# Nanobody mutations at a helix-and-loop site on holo-[acyl-carrier-protein] synthase

This site on bacterial holo-[acyl-carrier-protein] synthase posed a problem of mixed chemistry. Its helices placed charged side chains among hydrophobic ones, next to a loop of mostly small residues, so a binder had to cover nonpolar surface while accommodating polar groups. All structures and binding changes described here were computed with a model, and none was measured.

Target sequence: MAVIGVGIDVCDLDRFAASMERTPGLRDRLFTPAEAARPLASLAARFAAKEALAKALGAPAGLAWHDAEVFSEESGRPRFDLRGTVRARADQLGVVHVHVSLSHDAGIASAVVVLES

Starting nanobody: QVQLQESGGGLVQAGGSLRLSCAASGNINSITAMGWYRQAPGKEREFVASILNKGNTLYADSVKGRFTISRDNAKNTVYLQMNSLKPEDTAVYYCAVFERLNPRTPFQLPYWGQGTQVTVSS

Residues were numbered sequentially along each chain, without an antibody numbering scheme. Each trial was compared with the reference, the best design up to that point.

## Trial 1: F98S/F107Y

In the binder's CDR3, F98 grazed target G62 and A64, while F107 lay against K50, A54, L63, A64, W65, A68 and V86. The pair of mutations was predicted to diminish binding and was dropped. The complex could not be modelled reliably, leaving the cause and each mutation's share unresolved.

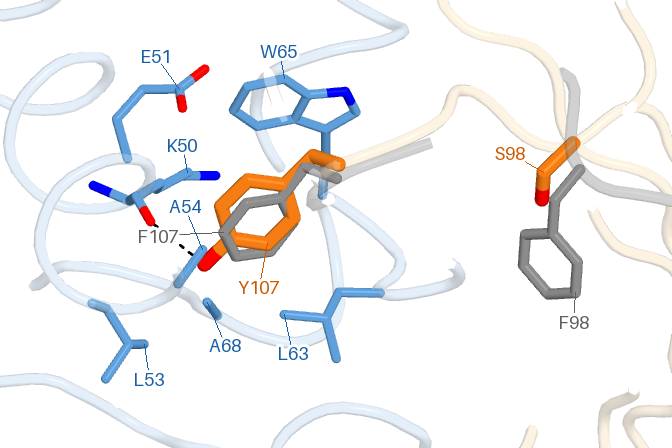
F98S/F107Y near target K50, L63 and W65, with old side chains gray, new ones orange and target residues blue. The close-ups each come from a single predicted structure, whose polar contacts are dashed; the description keeps to bonds found in a majority of the models.

## Trial 2: P106F

P106 in CDR3 touched target A54 and A59. Phenylalanine was predicted to boost binding greatly, and this design became the reference. F106 contacted target E51, A54, K55 and A59, and its backbone hydrogen-bonded to E51. The backbone of binder F107 gained bonds to E51 and W65, while binder T105 exchanged its E51 bond for packing. Proline lacks an amide hydrogen, so the benefit may have come from a freed backbone as well as a larger side chain.

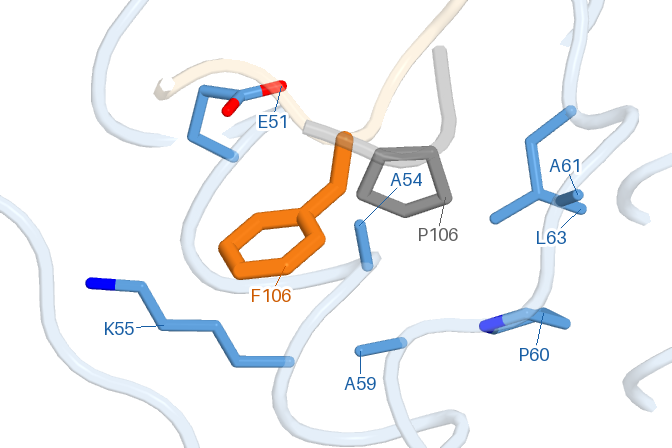
P106F with target E51, A54, K55 and A59.

## Trial 3: F107M

The ring of binder F107 met seven target residues, including K50, A54, L63 and W65. Methionine was expected to enhance affinity and was carried forward. It kept those four contacts and both backbone bonds but gave up A64, A68 and V86, and framework Y37 lost its bond to target D67. A flexible nonpolar chain perhaps fitted more comfortably than a rigid ring.

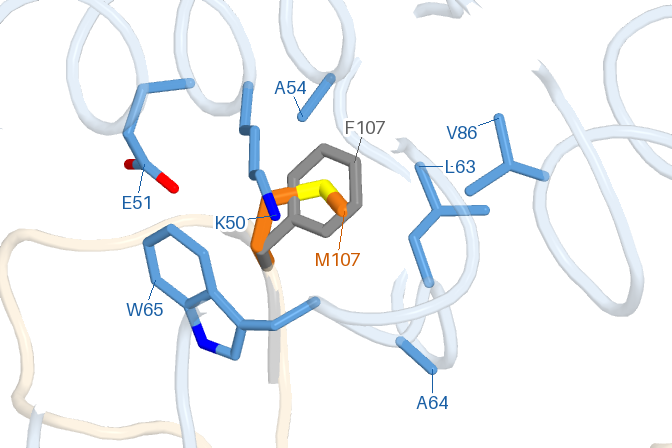
F107M among target K50, A54, L63 and W65.

## Trial 4: L58N/L101Q

L58 in CDR2 rested on target A88, R89 and Q92, and L101 in CDR3 on L26 and L30. Together, the two amides were predicted to diminish binding sharply, and neither was kept. N58 hydrogen-bonded to Q92 but lost the leucine's packing, and Q101 found no lasting partner. Lost nonpolar contact was a likely cause, although this trial alone could not apportion it.

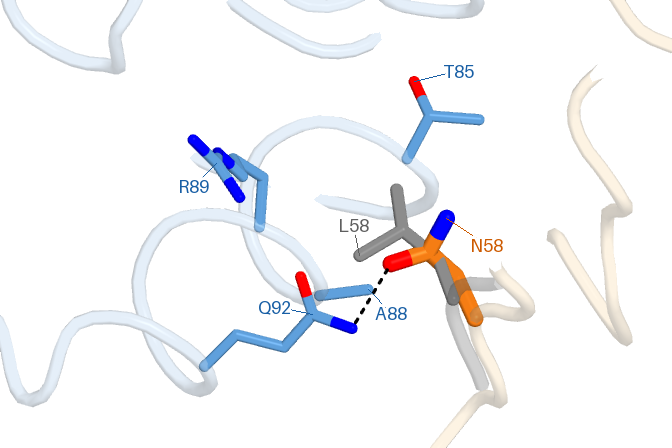
L58N beside target A88, R89 and Q92.

## Trial 5: F106D

Binder F106 covered target E51, K55 and A59. With aspartate there, affinity was expected to fall, so phenylalanine stayed. D106 preserved the backbone bond but packed only against A59, and its carboxylate sat close to that of E51, suggesting charge repulsion.

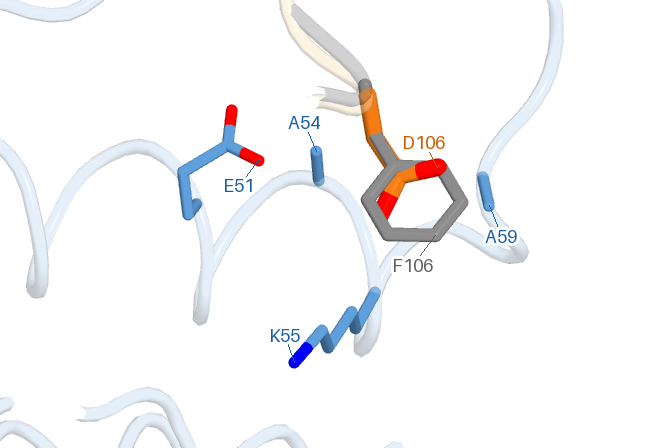
F106D with target E51, K55 and A59.

## Trial 6: M107E

Binder M107 sat among target K50, A54, L63 and W65. Glutamate was predicted to diminish binding severely and was discarded. No dependable arrangement of the complex emerged, so contacts offered no explanation, but burying a charge among largely nonpolar groups would plausibly be costly.

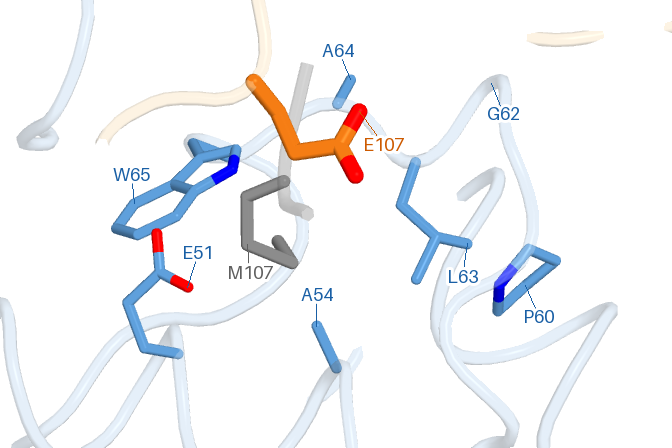
M107E near target E51, A54, L63 and W65.

## Trial 7: M107H

The same methionine, whose backbone bonded to target E51 and W65, was next changed to histidine. This mutation was expected to reduce affinity greatly, and the reference stood. H107 nevertheless retained the packing and backbone bonds, and added hydrogen bonds to E51 and the backbone of target K50. These may not have repaid the cost of stripping water from a polar ring.

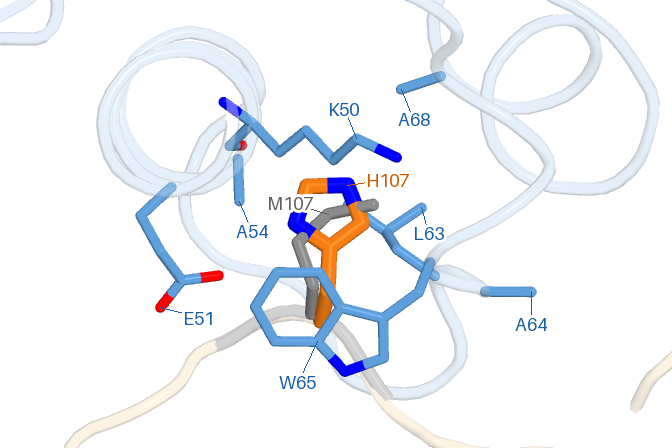
M107H among target K50, E51, L63 and W65.

## Trial 8: F106E

Glutamate replaced binder F106, the ring lying across target E51, K55 and A59. Predicted binding was essentially unchanged, and F106 remained. E106 kept the backbone bond to E51 and touched A54 and A59, so an aromatic ring appeared dispensable. Being longer than aspartate, glutamate could probably hold its charge farther from E51.

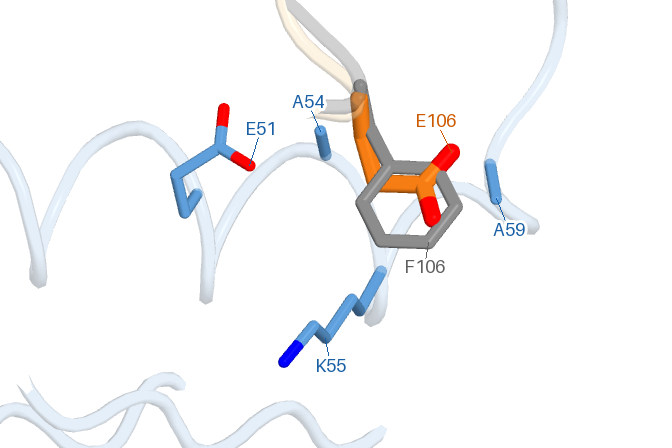
F106E with target E51, A54, K55 and A59.

## Trial 9: F106P

This mutation restored the starting proline in place of binder F106, which both packed against and hydrogen-bonded to target E51. The reversal was predicted to diminish binding steeply and was not adopted. P106 touched only A54 and A59, without the backbone bond, and binder L101 lost target L26 and L30. Given the tolerance for glutamate, backbone chemistry seemed more important here than the ring.

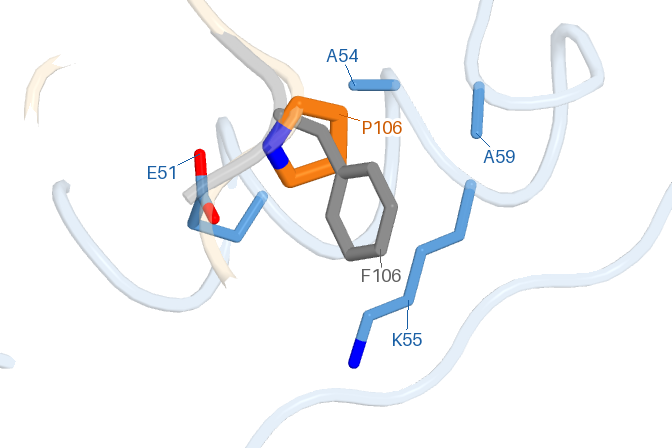
F106P with target E51, A54 and A59.

## Trial 10: L101Q

Binder L101, in contact with target L26 and L30, was now mutated alone. Affinity was expected to stay about level, and leucine was retained. Q101 made no persistent contact, so the leucine's packing apparently contributed little. By inference, the loss in trial 4 arose from L58N, alone or in combination with L101Q.

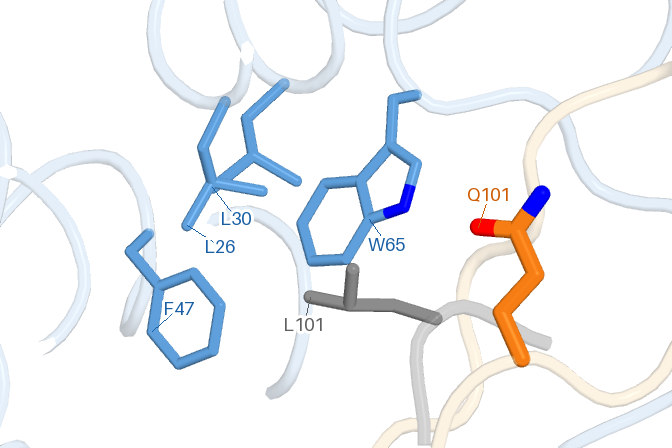
L101Q near target L26, L30, F47 and W65.

## Trial 11: T32F/T105N

T32 in CDR1 brushed target A61 and G62, while T105 in CDR3 leaned on E51 and W65. The double mutation was expected to reduce affinity and was set aside. F32 scarcely reached A61, and N105 gained a hydrogen bond to E51 but lost W65. These contacts did not clearly explain the decline, and neither mutation could be singled out.

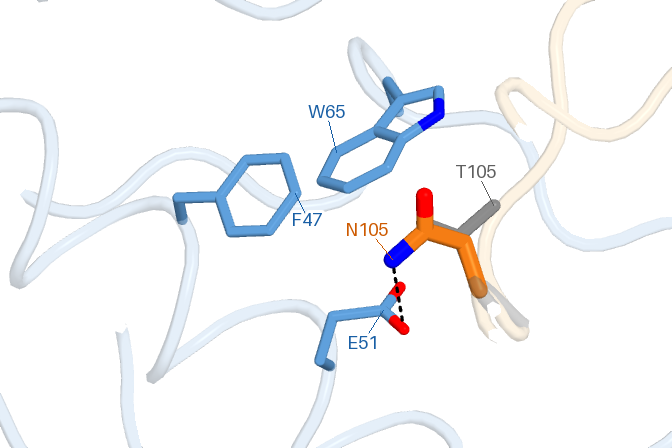
T105N beside target F47, E51 and W65.

## Trial 12: Q108A

Q108 in CDR3 touched target A61, hydrogen-bonded to the backbone of G62, and paired its own backbone with those of L63 and W65. Shortening it to alanine was predicted to boost binding, giving a new reference. A108 kept the backbone pairing and settled against G62, while binder L101 shifted from target L26 to target F47. A small side chain may have let the two backbones meet with less crowding.

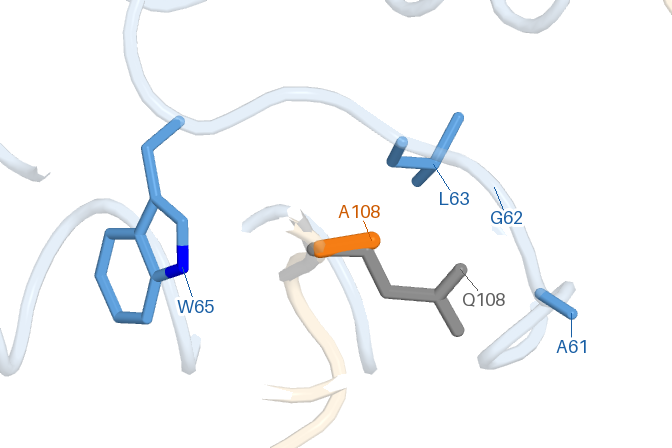
Q108A alongside target A61, G62, L63 and W65.

## Trial 13: T32D/L52S

Binder T32 lay at the fringe of target A61 and G62, and L52 in CDR2 pressed on A61. Jointly, the mutations were expected to enhance affinity, and both entered the reference. D32 and S52 only skimmed A61, which binder A33 now contacted, and binder A108 lost its contact with G62. The target loop may have settled differently against these polar residues, but neither mutation was tested alone.

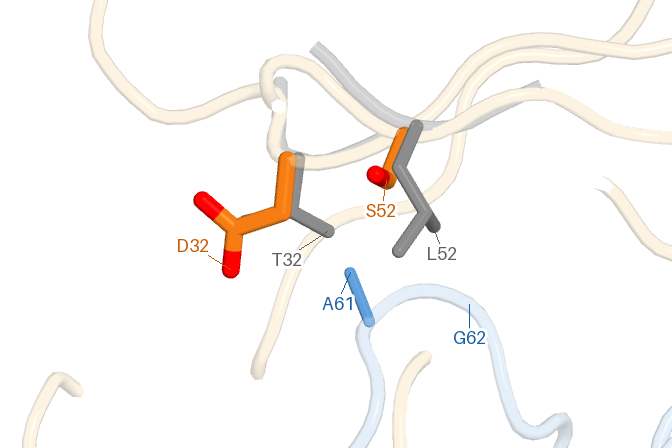
T32D/L52S near target A61 and G62.

## Trial 14: T105S

In this reference, binder T105 rested against target E51. Serine made little difference to predicted binding and was not carried forward. S105 hydrogen-bonded to E51 in place of packing, possibly an even exchange.

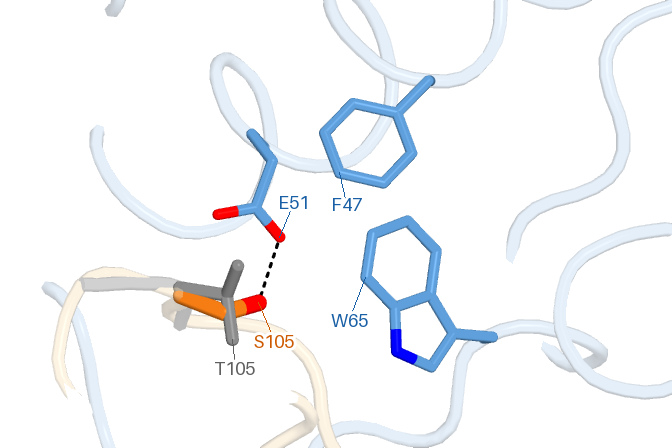
T105S beside target F47, E51 and W65.

## Trial 15: A108L

Binder A108 engaged target L63 and W65 through backbone hydrogen bonds. Leucine was predicted to diminish binding, so alanine stayed. L108 kept those bonds and added contacts with target A61 and G62, but binder A33 lost A61. Like glutamine, leucine was probably too bulky to sit comfortably beside this loop.

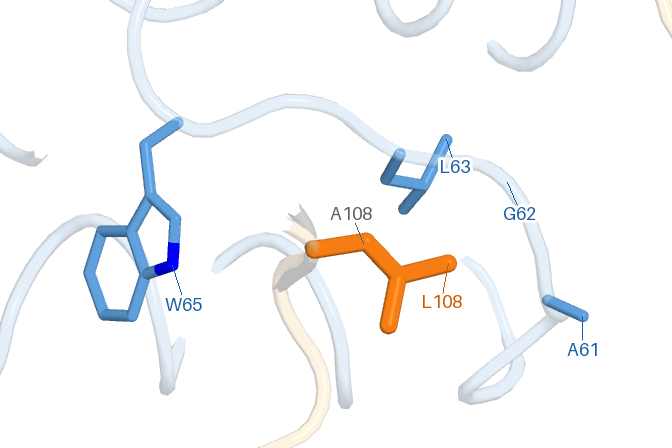
A108L alongside target A61, G62, L63 and W65.

## Trial 16: T105V

Valine substituted a methyl group for the hydroxyl of binder T105, which touched target E51. No appreciable change in affinity was expected, and threonine remained. V105 contacted both E51 and W65. Together with the serine result, this suggested that neither the hydroxyl nor the branching was essential.

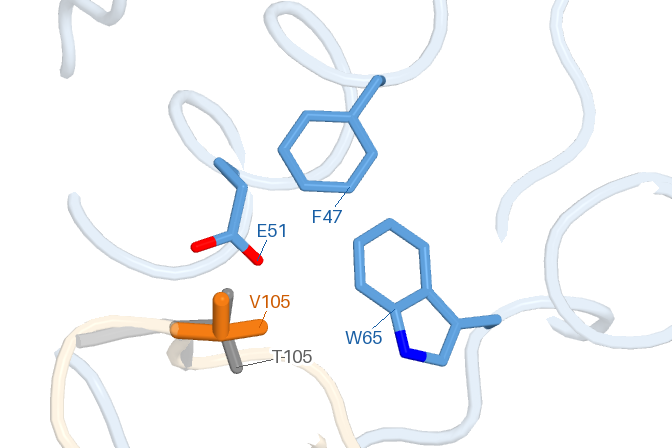
T105V beside target F47, E51 and W65.

## T32D/L52S/P106F/F107M/Q108A

The best design overall was the reference established in trial 13. Its five mutations were together predicted to boost binding greatly over the starting nanobody, and its interface was modelled with confidence.

Final nanobody: QVQLQESGGGLVQAGGSLRLSCAASGNINSIDAMGWYRQAPGKEREFVASISNKGNTLYADSVKGRFTISRDNAKNTVYLQMNSLKPEDTAVYYCAVFERLNPRTFMALPYWGQGTQVTVSS

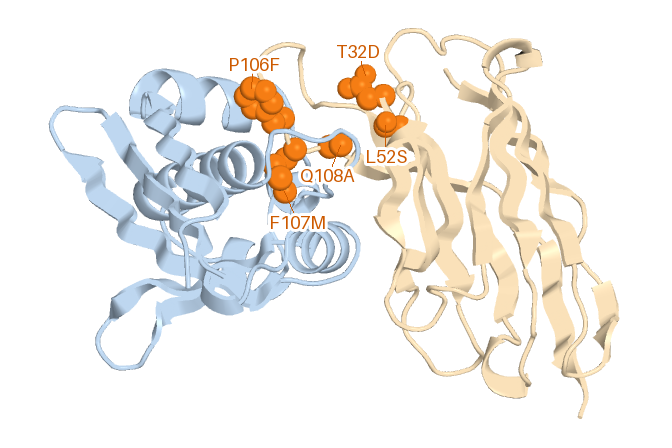
The final complex, with the target pale blue, the binder pale orange and side chains that differ from the start as orange spheres.

The predictions favored an interface carried by binder residues 106 to 108, with backbone hydrogen bonds to target E51, L63 and W65. Position 106 called for a free backbone amide, with phenylalanine or glutamate serving about equally. Position 107 did best with flexible, nonpolar methionine, and position 108 with small alanine. Binder L58 appeared worth keeping against target A88 and R89, and D32 and S52 were favored as a pair, whereas positions 101 and 105 tolerated the single mutations tried.

The predictions disfavored proline or aspartate at binder position 106, polar or charged side chains at 107, and bulk at 108. Extra side-chain hydrogen bonds were no assurance of stronger predicted binding.